# Antibody variants against a metal-dependent transcriptional regulator

The target is a metal-dependent transcriptional regulator from Neglectibacter, possibly just one domain of it. The site is mostly helical, mixing charged side chains with methionines and leucines.

Target sequence: MDLLQAGGGNLDKEGFYTLKGYTMMEHGLITSSMEDYLEMICRMSEQSKVVRISSLAQALHVKPPSASKMAGNLRAQELIEFPRYGYITLTPMGKKLGEYLVQRHETIGRLLCLINGTQDELEEVEKIEHFLSPRTVLNIRKFLEQQEKK

Starting antibody Fv: VH: EVQLVQSGAEVKKPGESLKISCKGSGYTSEILVVGWVRQMPGKGLEWMGTIDITYNLITYSEKFKVQVTISADKSISTAYLQWSSLKASDTAMYYCARIIRPLISPSILPMAYWGQGTLVTVSS VL: DIVMTQTPLSLSVTPGQPASISCRSSQSLVDSWGDSALHWYLQKPGQSPQLLIYKASDRASGVPDRFSGSGSGTDFTLKISRVEAEDVGVYYCSQTLQGPITFGQGTKVEIK

Modelled complex:
């Protein structure tokens, strides 16, 4: 019995895999560095309405001019809004892609921790996460859900 | 078998400093995220702030931003809540709680496991 | 800030009877995935809060099936199909869609 009809929290599911952001990643319009920045902006936005360049630079361990340059790249791809004297906010597309990137990171992290018997695999996740397709991430998530049921 | 153990009750005078702790064990998640919640006597729950220990990312409620400092020591899986100068109005129960993201909805941040609470009493 | 409003604030229930608690948010709690970032907690007398329901309707591990959550958008309900003595305490709803994280005022449930 296939699980296409899993109910609740439906993926709209295929919409996720047809996102403009996913297409942009496949065509090289979003670099791994841009993904890391967008992921961090999304994490910072979860509990605060705004993201400041100085806070973002601190969280990523980079200098503020580097963070400002990357924010400009993200704005050019319409993933964030970043007014000259303001703060960073996510666009609707930026939020959807950022949430996927957070999900990707968490999913890979839980898998590596499970197979290695560890509590923290941050370094290895960050090395490999950019190279996994959304299909592979989804299948890892399904596998983990099966393991949790046992 | 996730367990959060908080430091014991404190009786302090106004102007004194205090640092209380929340130690976790039994974790299987790669990311440790801890929230702090205040409950004033006879009152409801108030979120004070959250720390993501993996990224050392700290977010404060604006109400508490200048009143407390949140920190952590990842090597011993411990989060801290600290006052530099206590006031009588800081008398309350303080809870830590572990936030665990569901795999399907990573933006959903329930407080899945709670510490036993630390009663802080500030009186002259 | 997203304001969470619970009704009633107090509820006296005869054992074995159903109970229903309402939670309303000042704006939609639906995230980008269509899930509601709404959670329910119970604080029993003298104890820490405990998670009952997350994502509006999913029961936390170990929570009896007499507890159910429903609703979407701005209106949410926690139902207890048959109240037992161990269900007394204060019930809180909470949202995590947008910072700051906020709680309802609480609903005290007592046995009549």
């Amino acid at each position: 019995m296939d699980l296409l009809q899993a109910g609740g929290g439906n993926l709209d599911k295929e919409g996720f895999y047809t996102l403009k952001g996913y297409t942009m990643m496949e065509h090289g319009l979003i670099t791994s560095s841009m993904e890391d920045y967008l992921e961090m902006i999304c994490r910072m936005s979860e509990q605060s309405k705004v993201v400041r360049i100085s806070s973002l630079a601190q969280a990523l361990h980079v200098k503020p001019p580097s963070a400002s340059k990357m924010a400009g790249n993200l704005r050019a791809q319409e993933l964030i809004e970043f007014p000259r004297y303001g703060y960073i906010t996510l666009t609707p597309m930026g939020k959807k892609l950022g949430e996927y990137l957070v999900q990707r990171h968490e999913t890979i992290g839980r898998l590596l921790c499970l197979i290695n018997g560890t509590q923290d695999e941050l370094e290895e996740v960050e090395k490999i996460e950019h190279f996994l397709s959304p299909r592979t991430v989804l299948n890892i998530r399904k596998f983990l859900e099966q393991q949790e049921k046992k | 078998e996730v367990q959060l153990v908080q430091s014991g009750a404190e009786v302090k005078k106004p102007g004194e400093s205090l640092k209380i702790s929340c130690k976790g064990s039994g974790y299987t998640s790669e990311i440790l995220v801890v929230g702090w919640v205040r409950q004033m006597p006879g009152k409801g729950l108030e979120w004070m702030g959250t720390i993501d220990i993996t990224y050392n990312l700290i977010t404060y409620s604006e109400k508490f931003k200048v009143q407390v400092t949140i920190s952590a020591d990842k090597s011993i899986s411990t989060a801290y809540l600290q006052w530099s100068s206590l006031k009588a109005s800081d008398t309350a129960m303080y809870y830590c709680a572990r936030i665990i993201r569901p795999l399907i909805s990573p933006s959903i941040l329930p407080m899945a496991y709670w510490g036993q609470g630390t009663l802080v009493t500030v009186s002259s | 800030d997203i304001v969470m409003t619970q009704t009633p604030l107090s509820l006296s229930v005869t054992p074995g009877q159903p109970a229903s608690i309402s939670c309303r948010s000042s704006q939609s709690l639906v995230d980008s995935w269509g899930d509601s970032a709404l959670h329910w907690y119970l604080q029993k007398p003298g104890q820490s809060p405990q998670l009952l329901i997350y994502k509006a309707s999913d029961r936390a591990s170990g929570v009896p099936d007499r507890f159910s959550g429903s609703g979407s958008g701005t209106d949410f309900t926690l139902k207890i199909s048959r109240v037992e003595a161990e269900d007394v305490g204060v019930y809180y709803c909470s949202q995590t869609l947008q910072g700051p994280i906020t709680f309802g005022q609480g609903t005290k449930v007592e046995i009549k």

Structures and outcomes are all computed, by comparing predicted interfaces, and none is measured. HC and LC mark the antibody's heavy and light chains, each numbered sequentially; unprefixed residues belong to the target.

## HC CDR2 and the LC loops

Provided HC Asp52Tyr is present, the starting design's hold on the target is predicted to tighten. The aspartate only grazes Arg43, whereas the tyrosine hydrogen-bonds to the Arg43 backbone and to Glu46, and rests against Gln47. Removing a negative charge near Glu46 may also help. A few contacts go, including the salt bridge from HC Lys74 to Asp120, but the change carries forward.

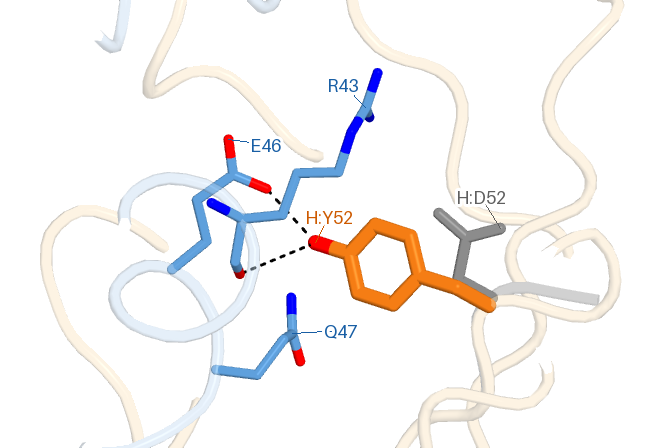
HC Asp52Tyr beside Arg43, Glu46 and Gln47, with the old side chain gray, the new one orange and target residues blue. Throughout, dashed lines are the polar contacts of just the one model drawn; the description keeps to bonds found in a majority of the models.

What LC Gly99Pro does, basically, is cut predicted binding sharply. The glycine makes a backbone-to-backbone hydrogen bond with Glu46; with proline, the antibody cannot be placed reliably. Proline lacks an amide hydrogen and restricts the backbone, and either could matter. Glycine stays.

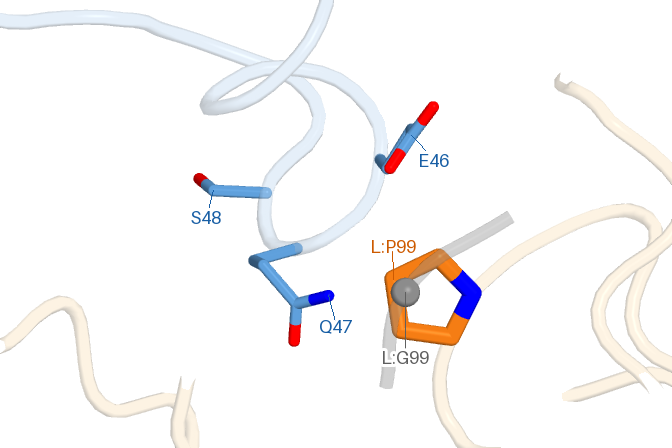
LC Gly99Pro beside Glu46, Gln47 and Ser48.

LC Trp33Asn is predicted, relative to the best design so far, to be about neutral for binding. Tryptophan touches Glu14, Gln103 and Arg141 and hydrogen-bonds to Glu99. Asparagine makes no lasting contact, though a new hydrogen bond from the LC Ser32 backbone to Lys96 may compensate. Tryptophan is retained.

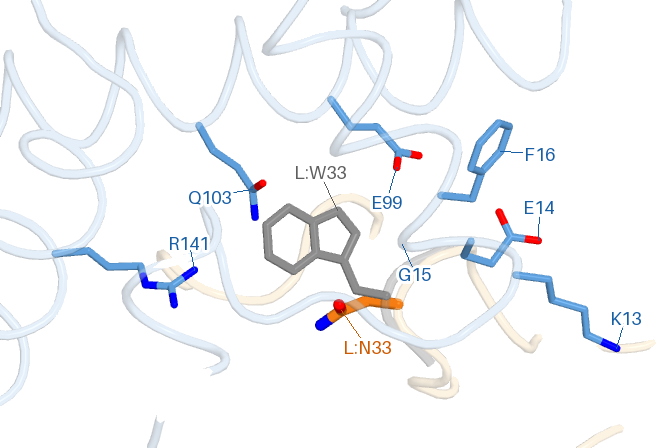
LC Trp33Asn with Glu14, Glu99, Gln103 and Arg141.

With LC Gly99Phe present, the modelled hold loosens greatly. No dependable binding arrangement emerges, so the change is dropped. Glycine's close backbone approach to Glu46 probably leaves little room for a side chain, which would fit the proline result too.

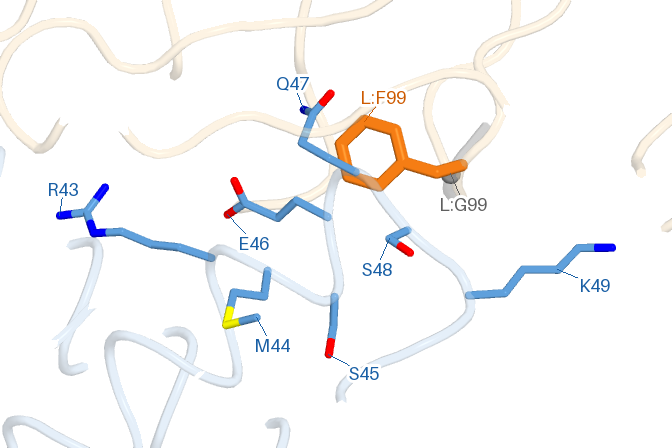
LC Gly99Phe, laid onto the earlier design's pose, near Arg43 through Lys49.

## The HC loops across the helices

Together, HC Arg101Lys, HC Ile104His and HC Ser107Lys reduce predicted binding severely. Beforehand, the arginine forms salt bridges with Glu46 and Glu106, the isoleucine leans on Glu145, and the serine brushes Glu99. Lysine may struggle to span both glutamates, but the variant's placement is uncertain and no single change can be blamed. None is kept.

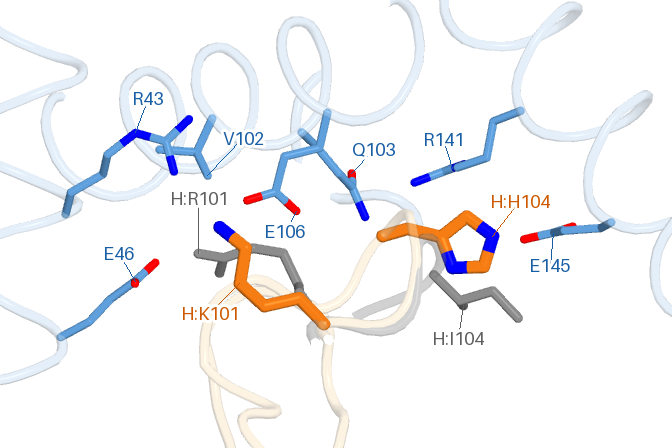
HC Arg101Lys and HC Ile104His, laid onto the earlier design's pose, with Glu46, Glu106 and Glu145.

HC Leu57Arg is expected to be highly detrimental to binding. Leucine sits against Met44, while the arginine variant finds no convincing fit. A long cation is plausibly unwelcome on a greasy patch next to Arg43, and leucine remains.

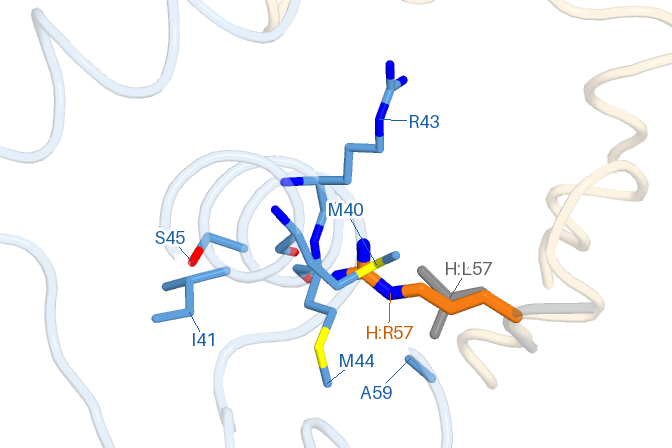
HC Leu57Arg, laid onto the earlier design's pose, with Met40, Arg43 and Met44.

Once HC Thr28Glu, HC Ser29His and HC Thr54Ile are in, the predicted hold becomes far looser. HC Thr28 and HC Ser29 skim Gln119, the former also Arg110, and HC Thr54 lies against Leu122. These modest contacts do not explain so large a loss, and the variant offers no trustworthy structure. All three are discarded.

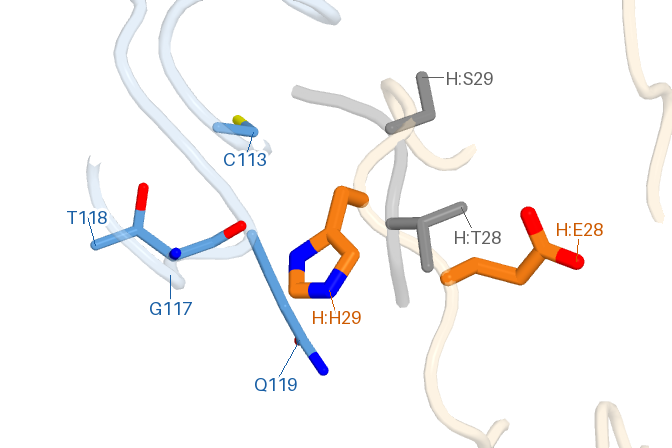
HC Thr28Glu and HC Ser29His near Cys113 and Gln119.

## Around Glu106 and the methionine patch

What HC Ile31Val does is boost predicted binding substantially. Isoleucine contacts His105; valine, one carbon smaller, contacts Glu106 instead. HC Tyr55 gains hydrogen bonds to Arg43 and His105, and HC Glu30 reaches Cys113, although contacts with Ser48 and Glu99 are lost elsewhere. The smaller side chain may let its neighbours settle closer. Valine joins the best design so far.

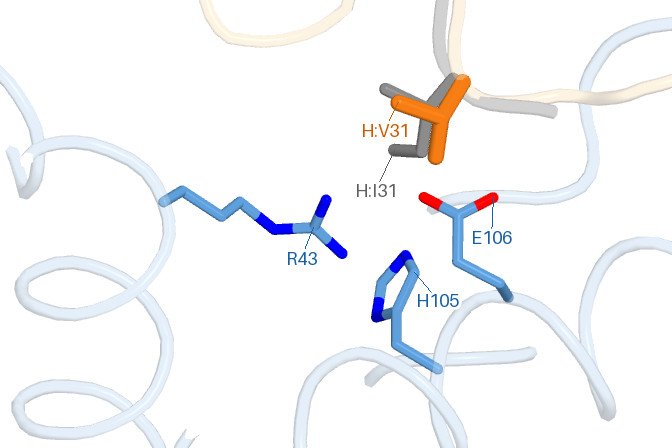
HC Ile31Val beside Arg43, His105 and Glu106.

HC Val31Asn is predicted to be strongly detrimental by comparison. Asparagine trades valine's packing for a hydrogen bond to Glu106, while HC Leu103 loses touch with that glutamate and LC Asp1 loses its salt bridge to Lys49. The new bond perhaps fails to repay the cost of stripping water from an amide. Valine stays.

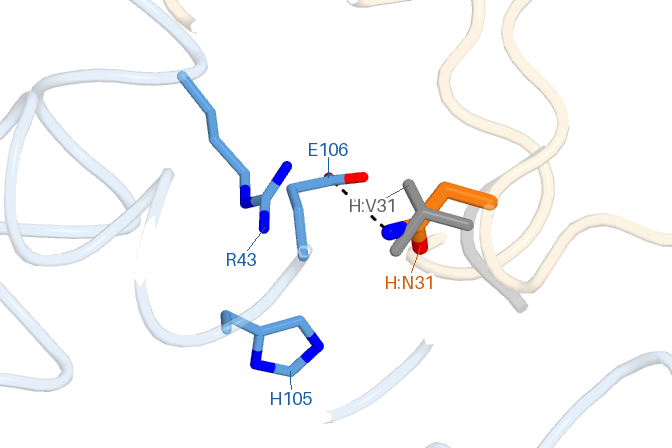
HC Val31Asn beside Arg43, His105 and Glu106.

With HC Leu57Gly, the computed hold slackens drastically. Leucine here covers Arg43 and Met44, and without it the complex is poorly defined. Since arginine also fares badly, this spot seems to need nonpolar bulk. Leucine is kept.

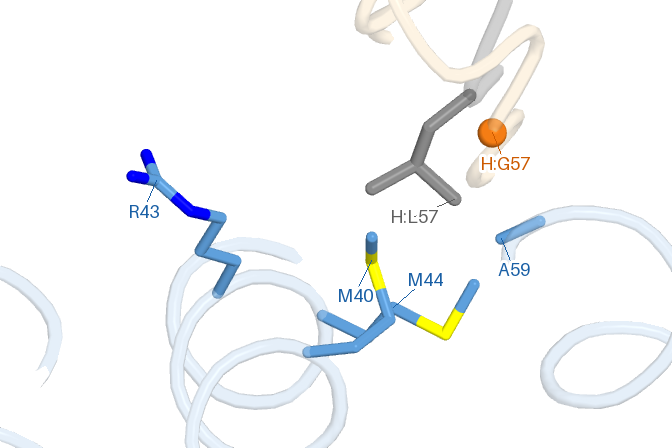
HC Leu57Gly with Met40, Arg43 and Met44.

## HC CDR3 and the surrounding loops

What HC Tyr52Thr, HC Ile104Asp and HC Ser107Ala do jointly is improve predicted binding. Threonine gives up the tyrosine's contacts with Arg43, Glu46 and Gln47. Aspartate keeps isoleucine's contact with Arg141, loses Lys13 and sits near the like-charged Glu145. Alanine forfeits serine's hydrogen bond to Glu99.

Elsewhere, HC Leu57 gains Met40 and LC Trp33 gains Tyr100, while other contacts lapse, so the contacts do not readily explain the improvement. All three changes carry forward, with no individual credit. The tyrosine is evidently dispensable here, suggesting its earlier benefit came partly from replacing aspartate.

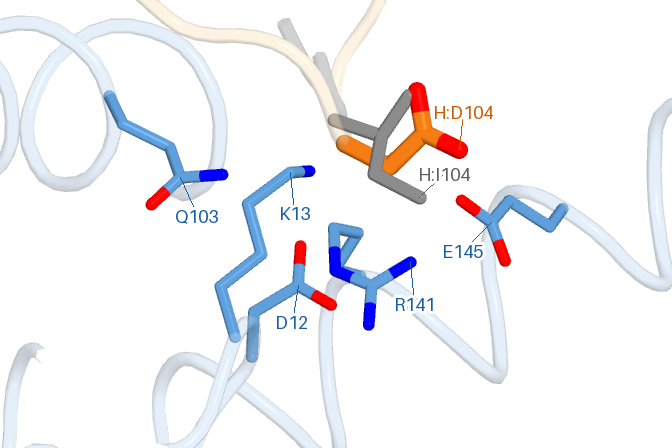
HC Ile104Asp with Lys13, Arg141 and Glu145.

HC Thr50Tyr, HC Arg101Lys and HC Pro106Ile are expected, against the best design so far, to harm binding badly. Tyrosine still touches Gln47 but lacks threonine's hydrogen bond. Lysine keeps the Glu46 salt bridge and bonds to Arg110 through its own backbone, but loses Glu106. Isoleucine retains proline's contact with Glu99 and drops Gln103. The missing salt bridge is a plausible cause, though this round does not isolate it. The set is rejected.

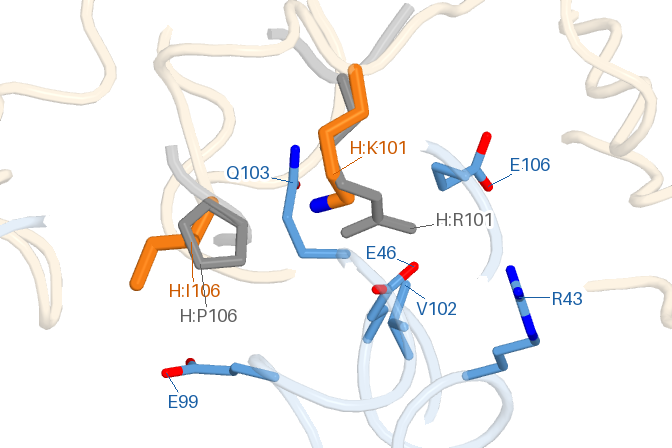
HC Arg101Lys and HC Pro106Ile with Glu46, Glu99, Gln103 and Glu106.

Provided HC Glu30Ala, HC Val31Ser and HC Val34Ile are present, the predicted hold loosens. Alanine touches Glu106 and Gly109 but lacks glutamate's hydrogen bond to His105 and its contact with Cys113. Serine swaps packing for hydrogen bonds to Glu106, and HC position 34 makes no consistent contact either way. HC Ser29 also bonds to Glu106 while HC Arg101 loses its salt bridge there, so the serines may be competing with the arginine. These changes are left out.

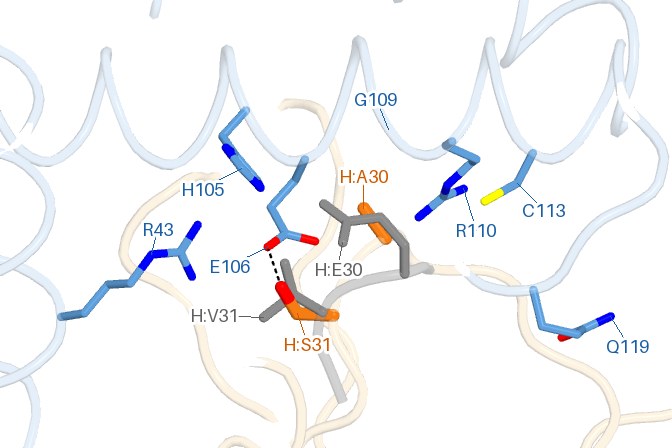
HC Glu30Ala and HC Val31Ser with His105, Glu106, Gly109 and Cys113.

What HC Tyr27Arg, HC Arg101Ser and LC Ile101Met do is lower predicted binding steeply. The tyrosine originally rests on Gln119, the arginine pairs with Glu46 and Glu106, and the isoleucine meets Gln47. Serine cannot make those salt bridges, but with three changes and no reliable placement, the cause remains open. None is adopted.

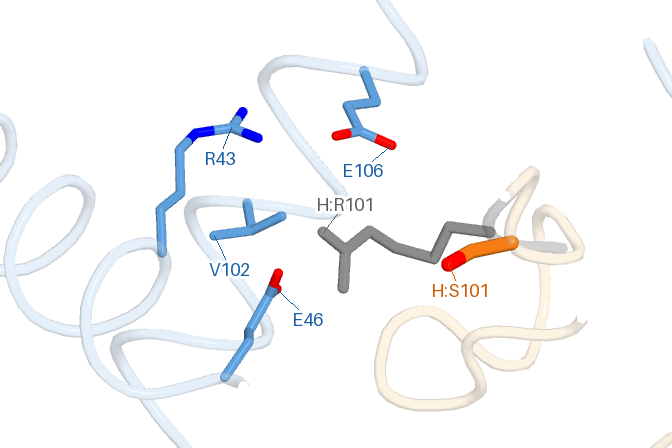
HC Arg101Ser, laid onto the earlier design's pose, with Arg43, Glu46, Val102 and Glu106.

## The whole interface

The best design overall carries HC Ile31Val, HC Asp52Thr, HC Ile104Asp and HC Ser107Ala. It is predicted to bind far better than the start, and its interface is modelled with confidence.

Its sequence: VH: EVQLVQSGAEVKKPGESLKISCKGSGYTSEVLVVGWVRQMPGKGLEWMGTITITYNLITYSEKFKVQVTISADKSISTAYLQWSSLKASDTAMYYCARIIRPLDSPAILPMAYWGQGTLVTVSS VL: DIVMTQTPLSLSVTPGQPASISCRSSQSLVDSWGDSALHWYLQKPGQSPQLLIYKASDRASGVPDRFSGSGSGTDFTLKISRVEAEDVGVYYCSQTLQGPITFGQGTKVEIK

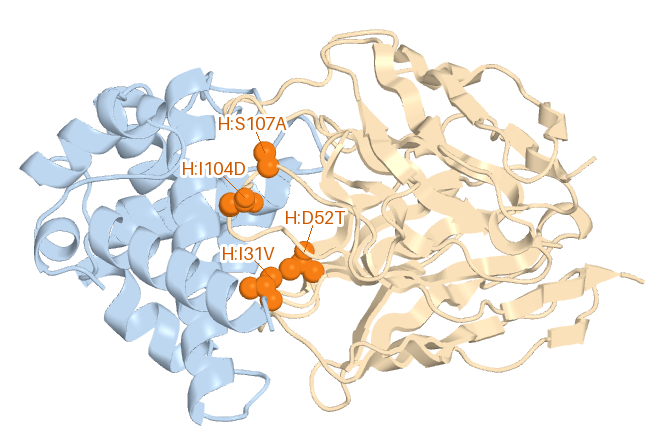
The final complex, with the target pale blue, the antibody pale orange and side chains that differ from the start as orange spheres.

The predictions favor a small nonpolar side chain at HC 31 against Glu106, leucine at HC 57 over Met40, Arg43 and Met44, and glycine at LC 99. They also appear to favor HC Arg101 spanning Glu46 and Glu106, although it is only ever changed in combination. Around these, HC Glu30 and HC Tyr55 hydrogen-bond to His105, and HC Leu103 lies against Arg110, Arg141 and Leu144.

There seems to be more freedom at LC 33, and at HC 52, where both tyrosine and threonine appear in improved designs. The predictions argue against proline or bulk at LC 99, a positive charge or a missing side chain at HC 57, and polar residues at HC 31, even when they add hydrogen bonds.